# Substitutions in a nanobody against a Bacillaceae Cu-Zn superoxide dismutase

Target, superoxide dismutase [Cu-Zn]: MKYNKFLFLSTLIFVIGGCQLNDKDHPPISQTMENSKFSSDEAQEVVAEVRDPADKKSAQAIMHDIDGNVIGTVAFYQKDKSVLVEGLLQSGLTPGFHGFHIHENGMCDPYDPEGPFASAGGHYNPEDTSHPDHAGDMLPLYALEDGSAYLLAALDRFDAKQLAHENRSVIVHANPDNFANIPERYHSENSKQGGPDEETLKAGDAGGRIACGVIKTNVN

Starting nanobody (VHH): QVQLQESGGGLVQAGGSLRLSCAASGRTNLIVYMGWFRQAPGKEREFVATINLFVGLTYYTDSVKGRFTISRDNAKNTVYLQMNSLKPDDTAVYYCAALQHLPDDLSGPEEYDYWGQGTQVTVSS

Computed backbone of the complex, before any changes:
Amino acid sequence: MKYNKFLFLSTLIFVIGGCQLNDKDHPPISQTMENSKFSSDEAQEVVAEVRDPADKKSAQAIMHDIDGNVIGTVAFYQKDKSVLVEGLLQSGLTPGFHGFHIHENGMCDPYDPEGPFASAGGHYNPEDTSHPDHAGDMLPLYALEDGSAYLLAALDRFDAKQLAHENRSVIVHANPDNFANIPERYHSENSKQGGPDEETLKAGDAGGRIACGVIKTNVN
Amino acid sequence: QVQLQESGGGLVQAGGSLRLSCAASGRTNLIVYMGWFRQAPGKEREFVATINLFVGLTYYTDSVKGRFTISRDNAKNTVYLQMNSLKPDDTAVYYCAALQHLPDDLSGPEEYDYWGQGTQVTVSS
């Protein structure tokens, strides 16, 4: 390693020469040469096109935990053919990944006899597909050690105002979403066939519903 | 729950530079945007720049684009405003502001939950 590592030292000196290029006024070396073609203003213009400062929320869901506490907001910003989803959950999540989905009913009853937020129904699925291809299937939330989570993502499976008009909801689940990505070499006790079973294809084994919010607009 | 402390203001000649700092303390992990507003005598408080602390997106009012740069140091809970090519019209009290919710208008002062006490910037011609 050290003999050949110092053959790589010539390559590393090129990289350290790239560290001279890493000063604040110069872009880094070859893997980042595409970055070296961008000014800071140019790069920020590309990122700023994700959200315009004057963009208003097209819809939002105020998120409640099973105790009724407000714990955050999920906002939807309608763009031409996509929707920006911005989620801010301030507390109440165990650290790690959580399933994060749009559900068919805008009804967040924590006292439903079938379990908290069962009233929200299944995943929003106007195209009658399986998980993870439901229109309501979103990227997972990742909760930090303090229980907070932040997400900014673009999705093209739904229209923000239509979700509010159709009275849909947002659900955060207790467990990670496996996206029904179950290799054929595995099978559940509920199926002789390998791969995801019917329960997995419904919701990705994300578990119980720990937060819910009804999607609404500020419509007069 | 969040306190903001500005520093770096002062007197500078036109064409000069200043760097403002805003240190946040308290429950800072939930701040989504931090930014700067300014208020000249007899005028309303106006938006200067803001930065998303999660993803680093920056936004500027037109009159400062290309002259001012907002940046962050999340490890220090601090946001900076590098002000170059200063003009007498930049003379104002500069206020740091932070918000902990998802806003409708990033440039609206009413959207921001927390404010600093302000630091005076004076640009002499």

The site combines target strands, bearing Thr73, Tyr77, Glu86, Leu88 and Tyr150, with a target loop spanning Arg51 to Lys57. The nanobody's CDR3 sets Leu102 against the strands and Asp104 and Leu106 along the loop, while CDR2 meets target Tyr150. All structures and binding effects described here are computed predictions, not measurements.

Below, residues belong to the binder unless marked as the target's. The parent sequence is the best design at each step.

## 1. Leu102→His + Asp104→His

Versus the parent sequence, this candidate is predicted to be a far weaker binder. In the parent, Leu102 rests on target Thr73, Glu86 and Leu88, and Asp104 hydrogen-bonds to the backbone of target Lys57. The candidate has no reliable placement. Histidine may replace neither a hydrophobic side chain nor a compact acceptor well.

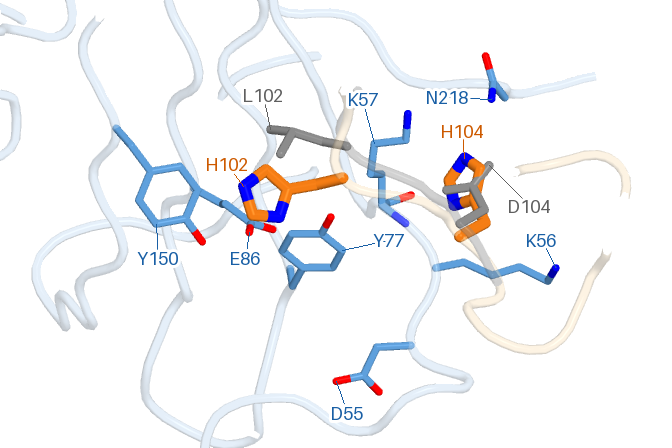
Leu102→His + Asp104→His laid onto the parent's pose near target Lys56, Lys57 and Glu86, with old side chains gray, new ones orange and target residues blue. Here and below, any dashes link polar atoms that lie close in one sampled model; the text follows the consensus of the predictions, so the two can differ.

## 2. Leu53→Gln + Leu106→Val

This pair is expected to make the nanobody a tighter binder, and it is carried forward. Position 53 has no stable contact before or after. The shorter Val106 still touches target Pro53 but gives up leucine's backbone hydrogen bond to it and its contact with target Arg51. The pose shifts, bringing Tyr33 and Leu57 against target Pro53. These exchanges do not clearly explain the gain.

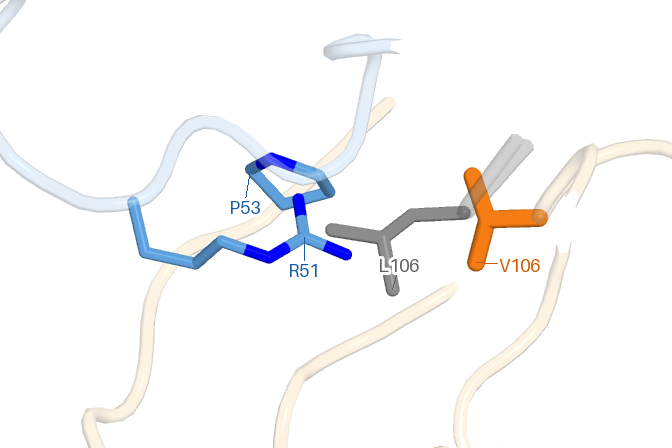
Leu106→Val beside target Arg51 and Pro53.

## 3. Phe54→Met + Asp105→Asn + Val106→Leu

Modelling places this candidate above the parent sequence, which it replaces. Met54 lies against target Tyr150, as phenylalanine did. Neutral Asn105 trades a salt bridge with target Lys56 for packing against target Ala54 and Lys56, and the restored Leu106 recovers its original contacts. In the shifted pose, Tyr33 hydrogen-bonds to target Arg51 and Glu86. The added bonds may outweigh the lost salt bridge, although no single substitution can be credited.

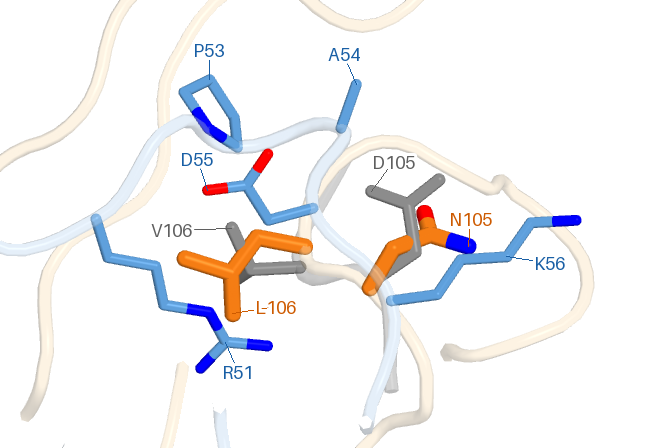
Asp105→Asn + Val106→Leu near target Arg51, Pro53, Ala54 and Lys56, with the old binder laid onto the new pose.

## 4. Pro103→Ala

Pro103→Ala is predicted to weaken binding and is not kept. The residue's backbone hydrogen bond moves from target Tyr77 to target Arg51. As the pose shifts, Asp104 gains a salt bridge with target Lys57, but Tyr33 loses both hydrogen bonds. Proline's rigid ring plausibly holds CDR3 in a shape that suits the site.

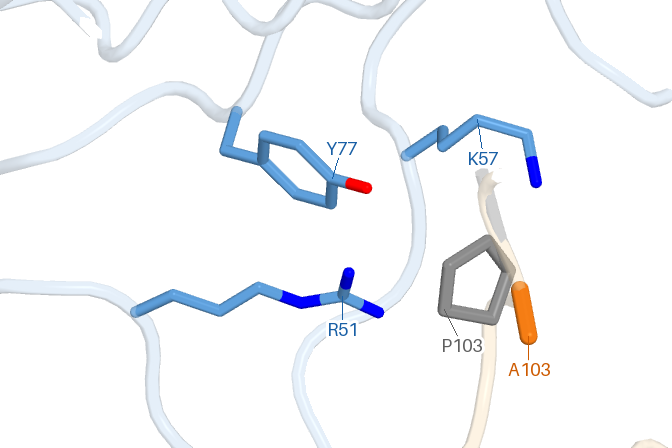
Pro103→Ala with target Arg51, Lys57 and Tyr77.

## 5. Leu102→Met + Asn105→Ile + Leu106→Tyr

When these substitutions enter the parent sequence, predicted binding declines sharply, so the parent stands. Its Leu102 nestles among target Thr73, Ala75, Glu86, Gly87 and Leu88, while Asn105 and Leu106 follow the target loop. The candidate yields no dependable pose, so a poor fit of the longer or bulkier replacements is only an inference.

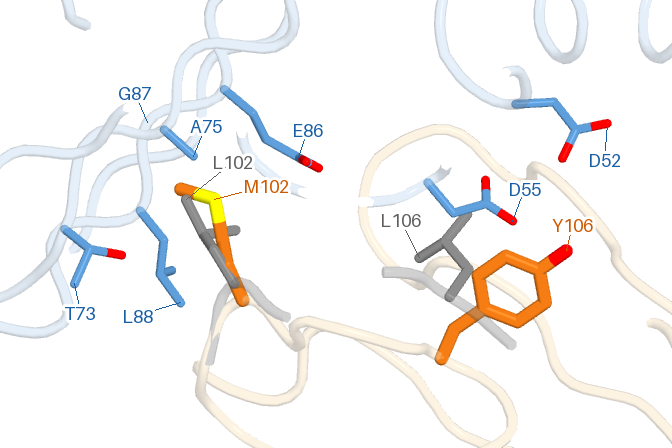
Leu102→Met + Leu106→Tyr with target Asp52, Asp55, Thr73, Glu86 and Leu88.

## 6. Asp104→Thr + Leu106→Pro + Ser107→Asp

Against the parent sequence, this candidate is computed to be much the weaker binder and is dropped. Thr104 leaves target Lys56 and Lys57 for target Val219 and Asn220. Positions 106 and 107, both previously bonded backbone to backbone with target Pro53, disengage as the pose shifts. Proline has no amide hydrogen to donate, which may contribute.

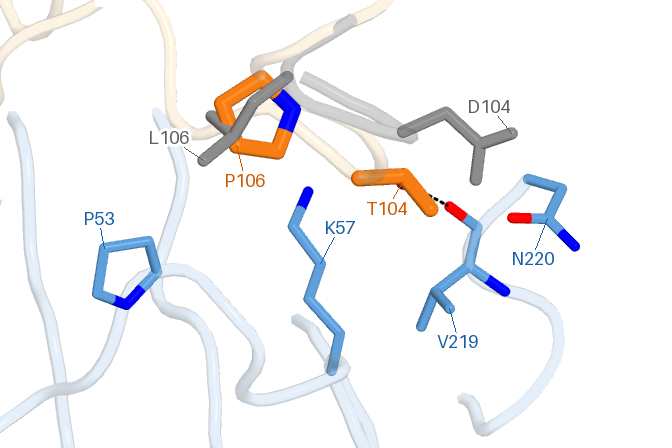
Asp104→Thr + Leu106→Pro with target Pro53, Lys57, Val219 and Asn220, the old binder laid onto the new pose.

## 7. Tyr33→Met + Leu106→Ile

These substitutions are expected to make a looser binder, leaving the parent sequence in place. Met33 lacks tyrosine's hydroxyl and loses the bonds to target Arg51 and Glu86. Ile106 touches target Ala54 instead of target Arg51 and Pro53, perhaps because it branches closer to the backbone. Either change could account for the decline.

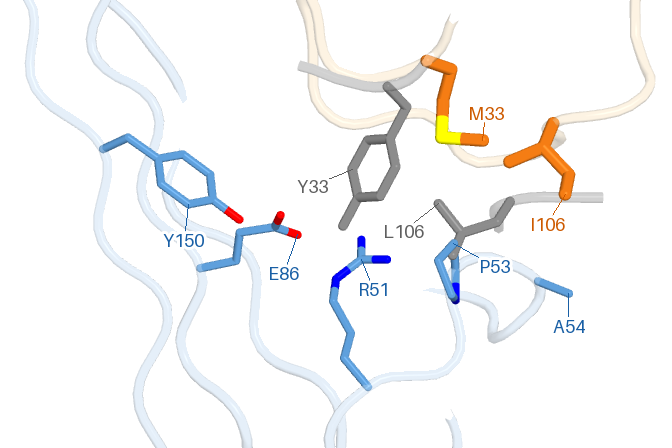
Tyr33→Met + Leu106→Ile near target Arg51, Pro53, Ala54 and Glu86.

## 8. Tyr33→Arg + Leu102→Asn

Modelling puts this pair far below the parent sequence, and it is discarded. No trustworthy pose emerges. Arginine would bring positive charge to where Tyr33 bonds with target Arg51, and asparagine would put a polar amide where Leu102 meets target Ala75 and Leu88. Both are plausible liabilities.

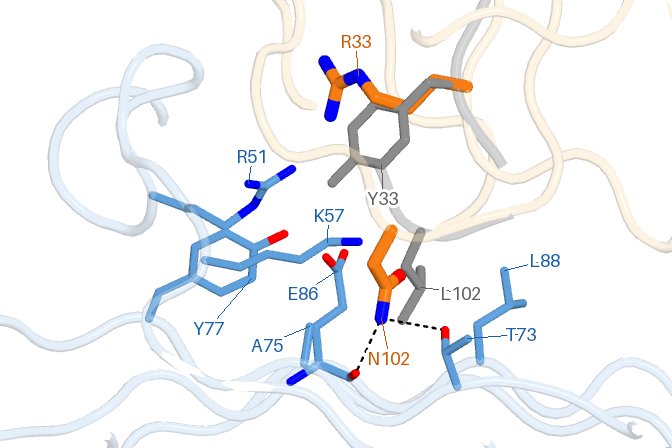
Tyr33→Arg + Leu102→Asn with target Arg51, Ala75, Glu86 and Leu88.

## 9. Leu57→Val + Asp104→Asn + Leu106→Tyr

This combination is predicted to weaken binding greatly and is not adopted. Position 57 moves from target Val47 to target Ala48. Asn104 still bonds to target Lys57 but loses aspartate's hold on that residue's backbone. Tyr106 touches target Ala54 in place of target Arg51 and Pro53, and Tyr33 loses its hydrogen bonds. CDR3 appears to slip along the target loop.

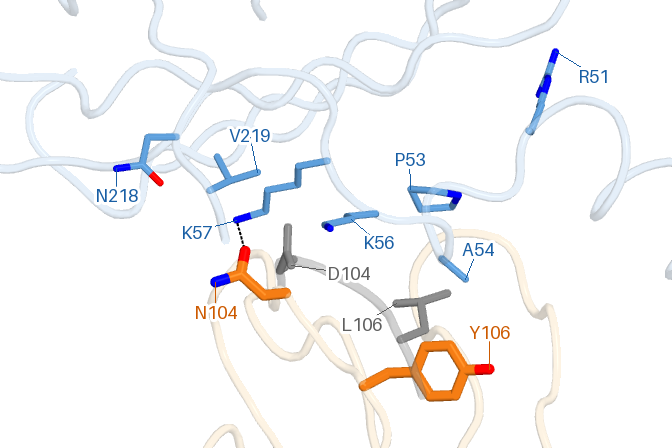
Asp104→Asn + Leu106→Tyr near target Arg51, Pro53, Ala54 and Lys57.

## 10. Leu30→Glu + Tyr33→Arg + Leu57→Gly

With these substitutions introduced, modelled binding falls steeply, and the parent sequence is retained. There, Leu30 only grazes target Gln90 and Ser148, Tyr33 bonds to target Arg51 and Glu86, and Leu57 covers target Val47. The candidate cannot be placed reliably. Charge repulsion at position 33 and the missing side chain at 57 are possible causes.

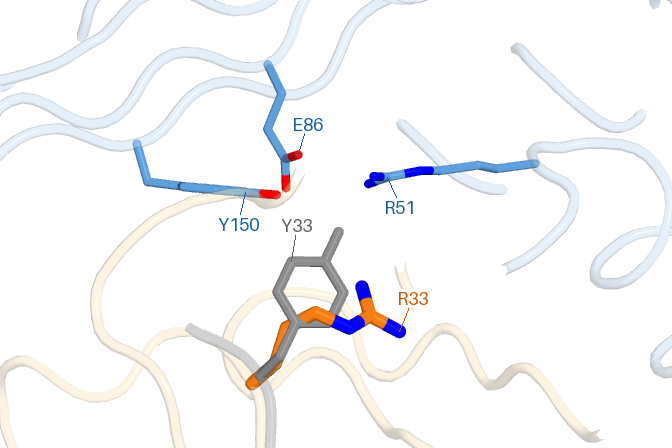
Tyr33→Arg laid onto the parent's pose, with target Arg51, Glu86 and Tyr150.

## 11. Val55→Ile

Versus the parent sequence, the Val55→Ile candidate is predicted to bind far more weakly and is set aside. Val55 touches target Ile16, whereas isoleucine lies against target Tyr150 and Leu152. Hydrogen bonds from Asn29 to target Asp146 and from Tyr33 to target Arg51 disappear. The extra bulk may disturb the fit, but the contacts hardly explain so large an effect.

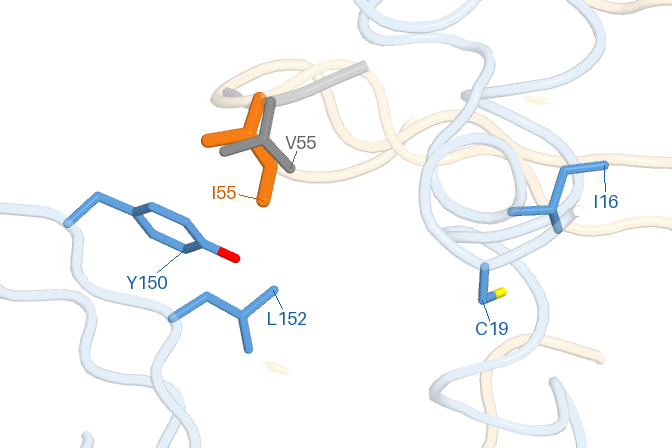
Val55→Ile with target Ile16, Cys19, Tyr150 and Leu152.

## 12. Tyr33→Phe + Ser107→Tyr

This pair is expected to make a much looser binder and is not carried forward. Phe33 keeps the ring but has no lasting target contact, suggesting that the hydroxyl matters. Tyr107 rests on target Pro53 and Ala54 without serine's backbone bond to the former. The two effects cannot be separated.

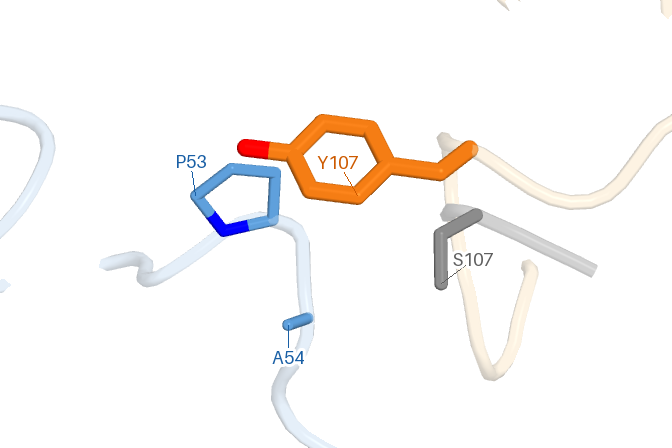
Ser107→Tyr beside target Pro53 and Ala54.

## 13. Tyr59→His

Computation ranks Tyr59→His far below the parent sequence, which stays. Histidine keeps tyrosine's contact with target Pro53, reaches target Ala48 and bonds to the backbone of target Arg51. The pose shifts, however, breaking the Tyr33 bond to target Arg51, the Phe47 contact with target Pro53 and the backbone pairing of Asp104 with target Lys57. The local gains seem to cost the wider interface.

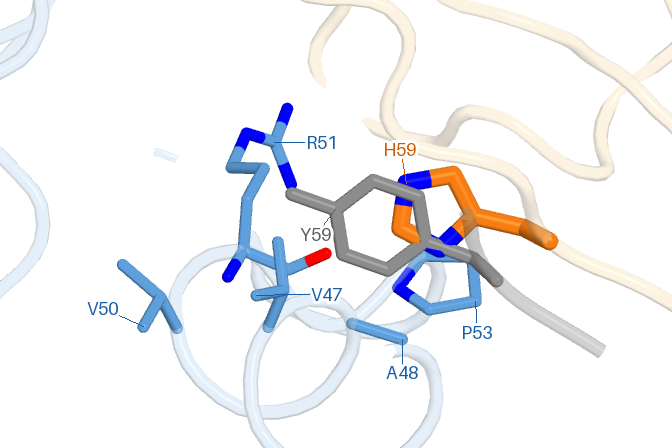
Tyr59→His near target Ala48, Arg51 and Pro53.

## 14. Ser107→Asn

Ser107→Asn is predicted to strengthen binding, and the candidate becomes the parent sequence. Asparagine preserves serine's packing and backbone bond with target Pro53 and adds contact with target Ala54, while Asp104 loses a bond to target Asn218. A modestly larger polar side chain seems to cover more of the loop without displacing the backbone.

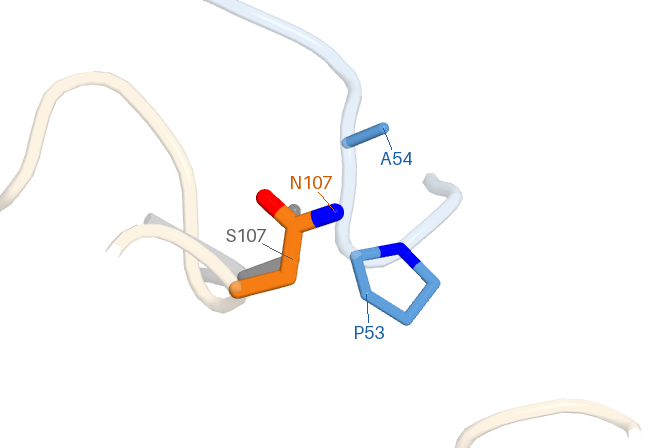
Ser107→Asn beside target Pro53 and Ala54.

## 15. Asn52→Ala + Leu57→Arg

When this pair is introduced, predicted binding declines severely, and the parent sequence is kept. No credible pose results. Alanine cannot reproduce the Asn52 hydrogen bond to target Tyr150, and arginine places a charge where Leu57 meets hydrophobic target Val47. Either may unseat CDR2.

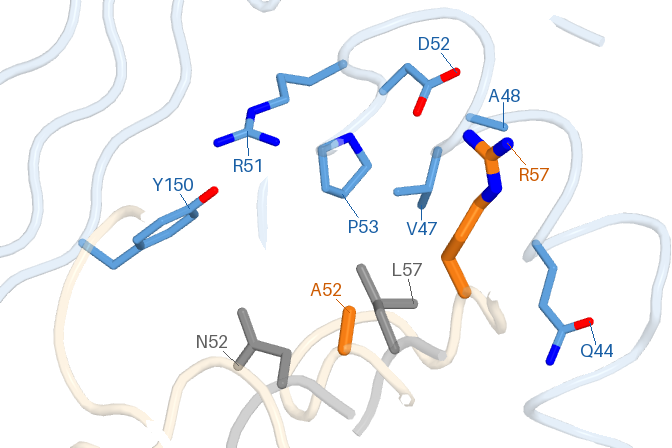
Asn52→Ala + Leu57→Arg with target Val47, Arg51 and Tyr150.

## The best design and what the predictions favor

Candidate 14 is the best overall, carrying Leu53→Gln + Phe54→Met + Asp105→Asn + Ser107→Asn. It is predicted to bind far better than the starting nanobody, with a confidently modelled interface.

Final sequence: QVQLQESGGGLVQAGGSLRLSCAASGRTNLIVYMGWFRQAPGKEREFVATINQMVGLTYYTDSVKGRFTISRDNAKNTVYLQMNSLKPDDTAVYYCAALQHLPDNLNGPEEYDYWGQGTQVTVSS

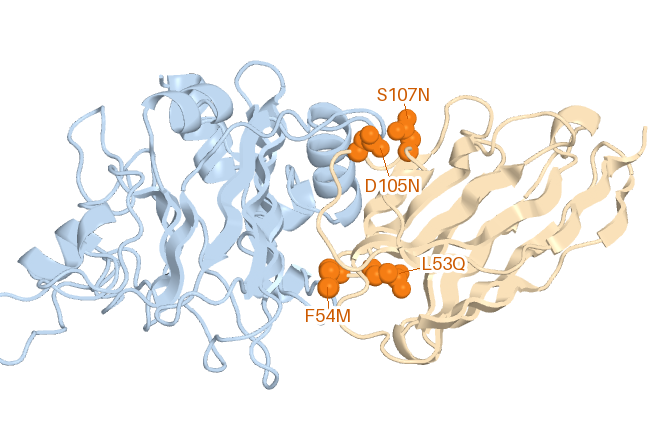
The final complex, with the target pale blue, the binder pale orange and side chains that differ from the start as orange spheres.

Against the target strands, the predictions favor hydrophobic leucine at 102, rigid proline at 103 and a tyrosine at 33 that bridges target Glu86 and Arg51. Along the target loop, they favor backbone hydrogen bonding: aspartate at 104 with target Lys57, and leucine at 106 and asparagine at 107 with target Pro53. In CDR2, the favored arrangement has polar Asn52 and nonpolar Met54 at target Tyr150, and Leu57 on target Val47.

The predictions directly disfavor alanine at 103, isoleucine at 55 and histidine at 59. Replacing Tyr33, Leu57, Leu102 or Asp104, or placing proline or tyrosine at 106, also fares poorly, though the evidence comes only from combined substitutions. Added contact appears to help when the backbone pairing with the target loop and the Tyr33 hydrogen bonds survive.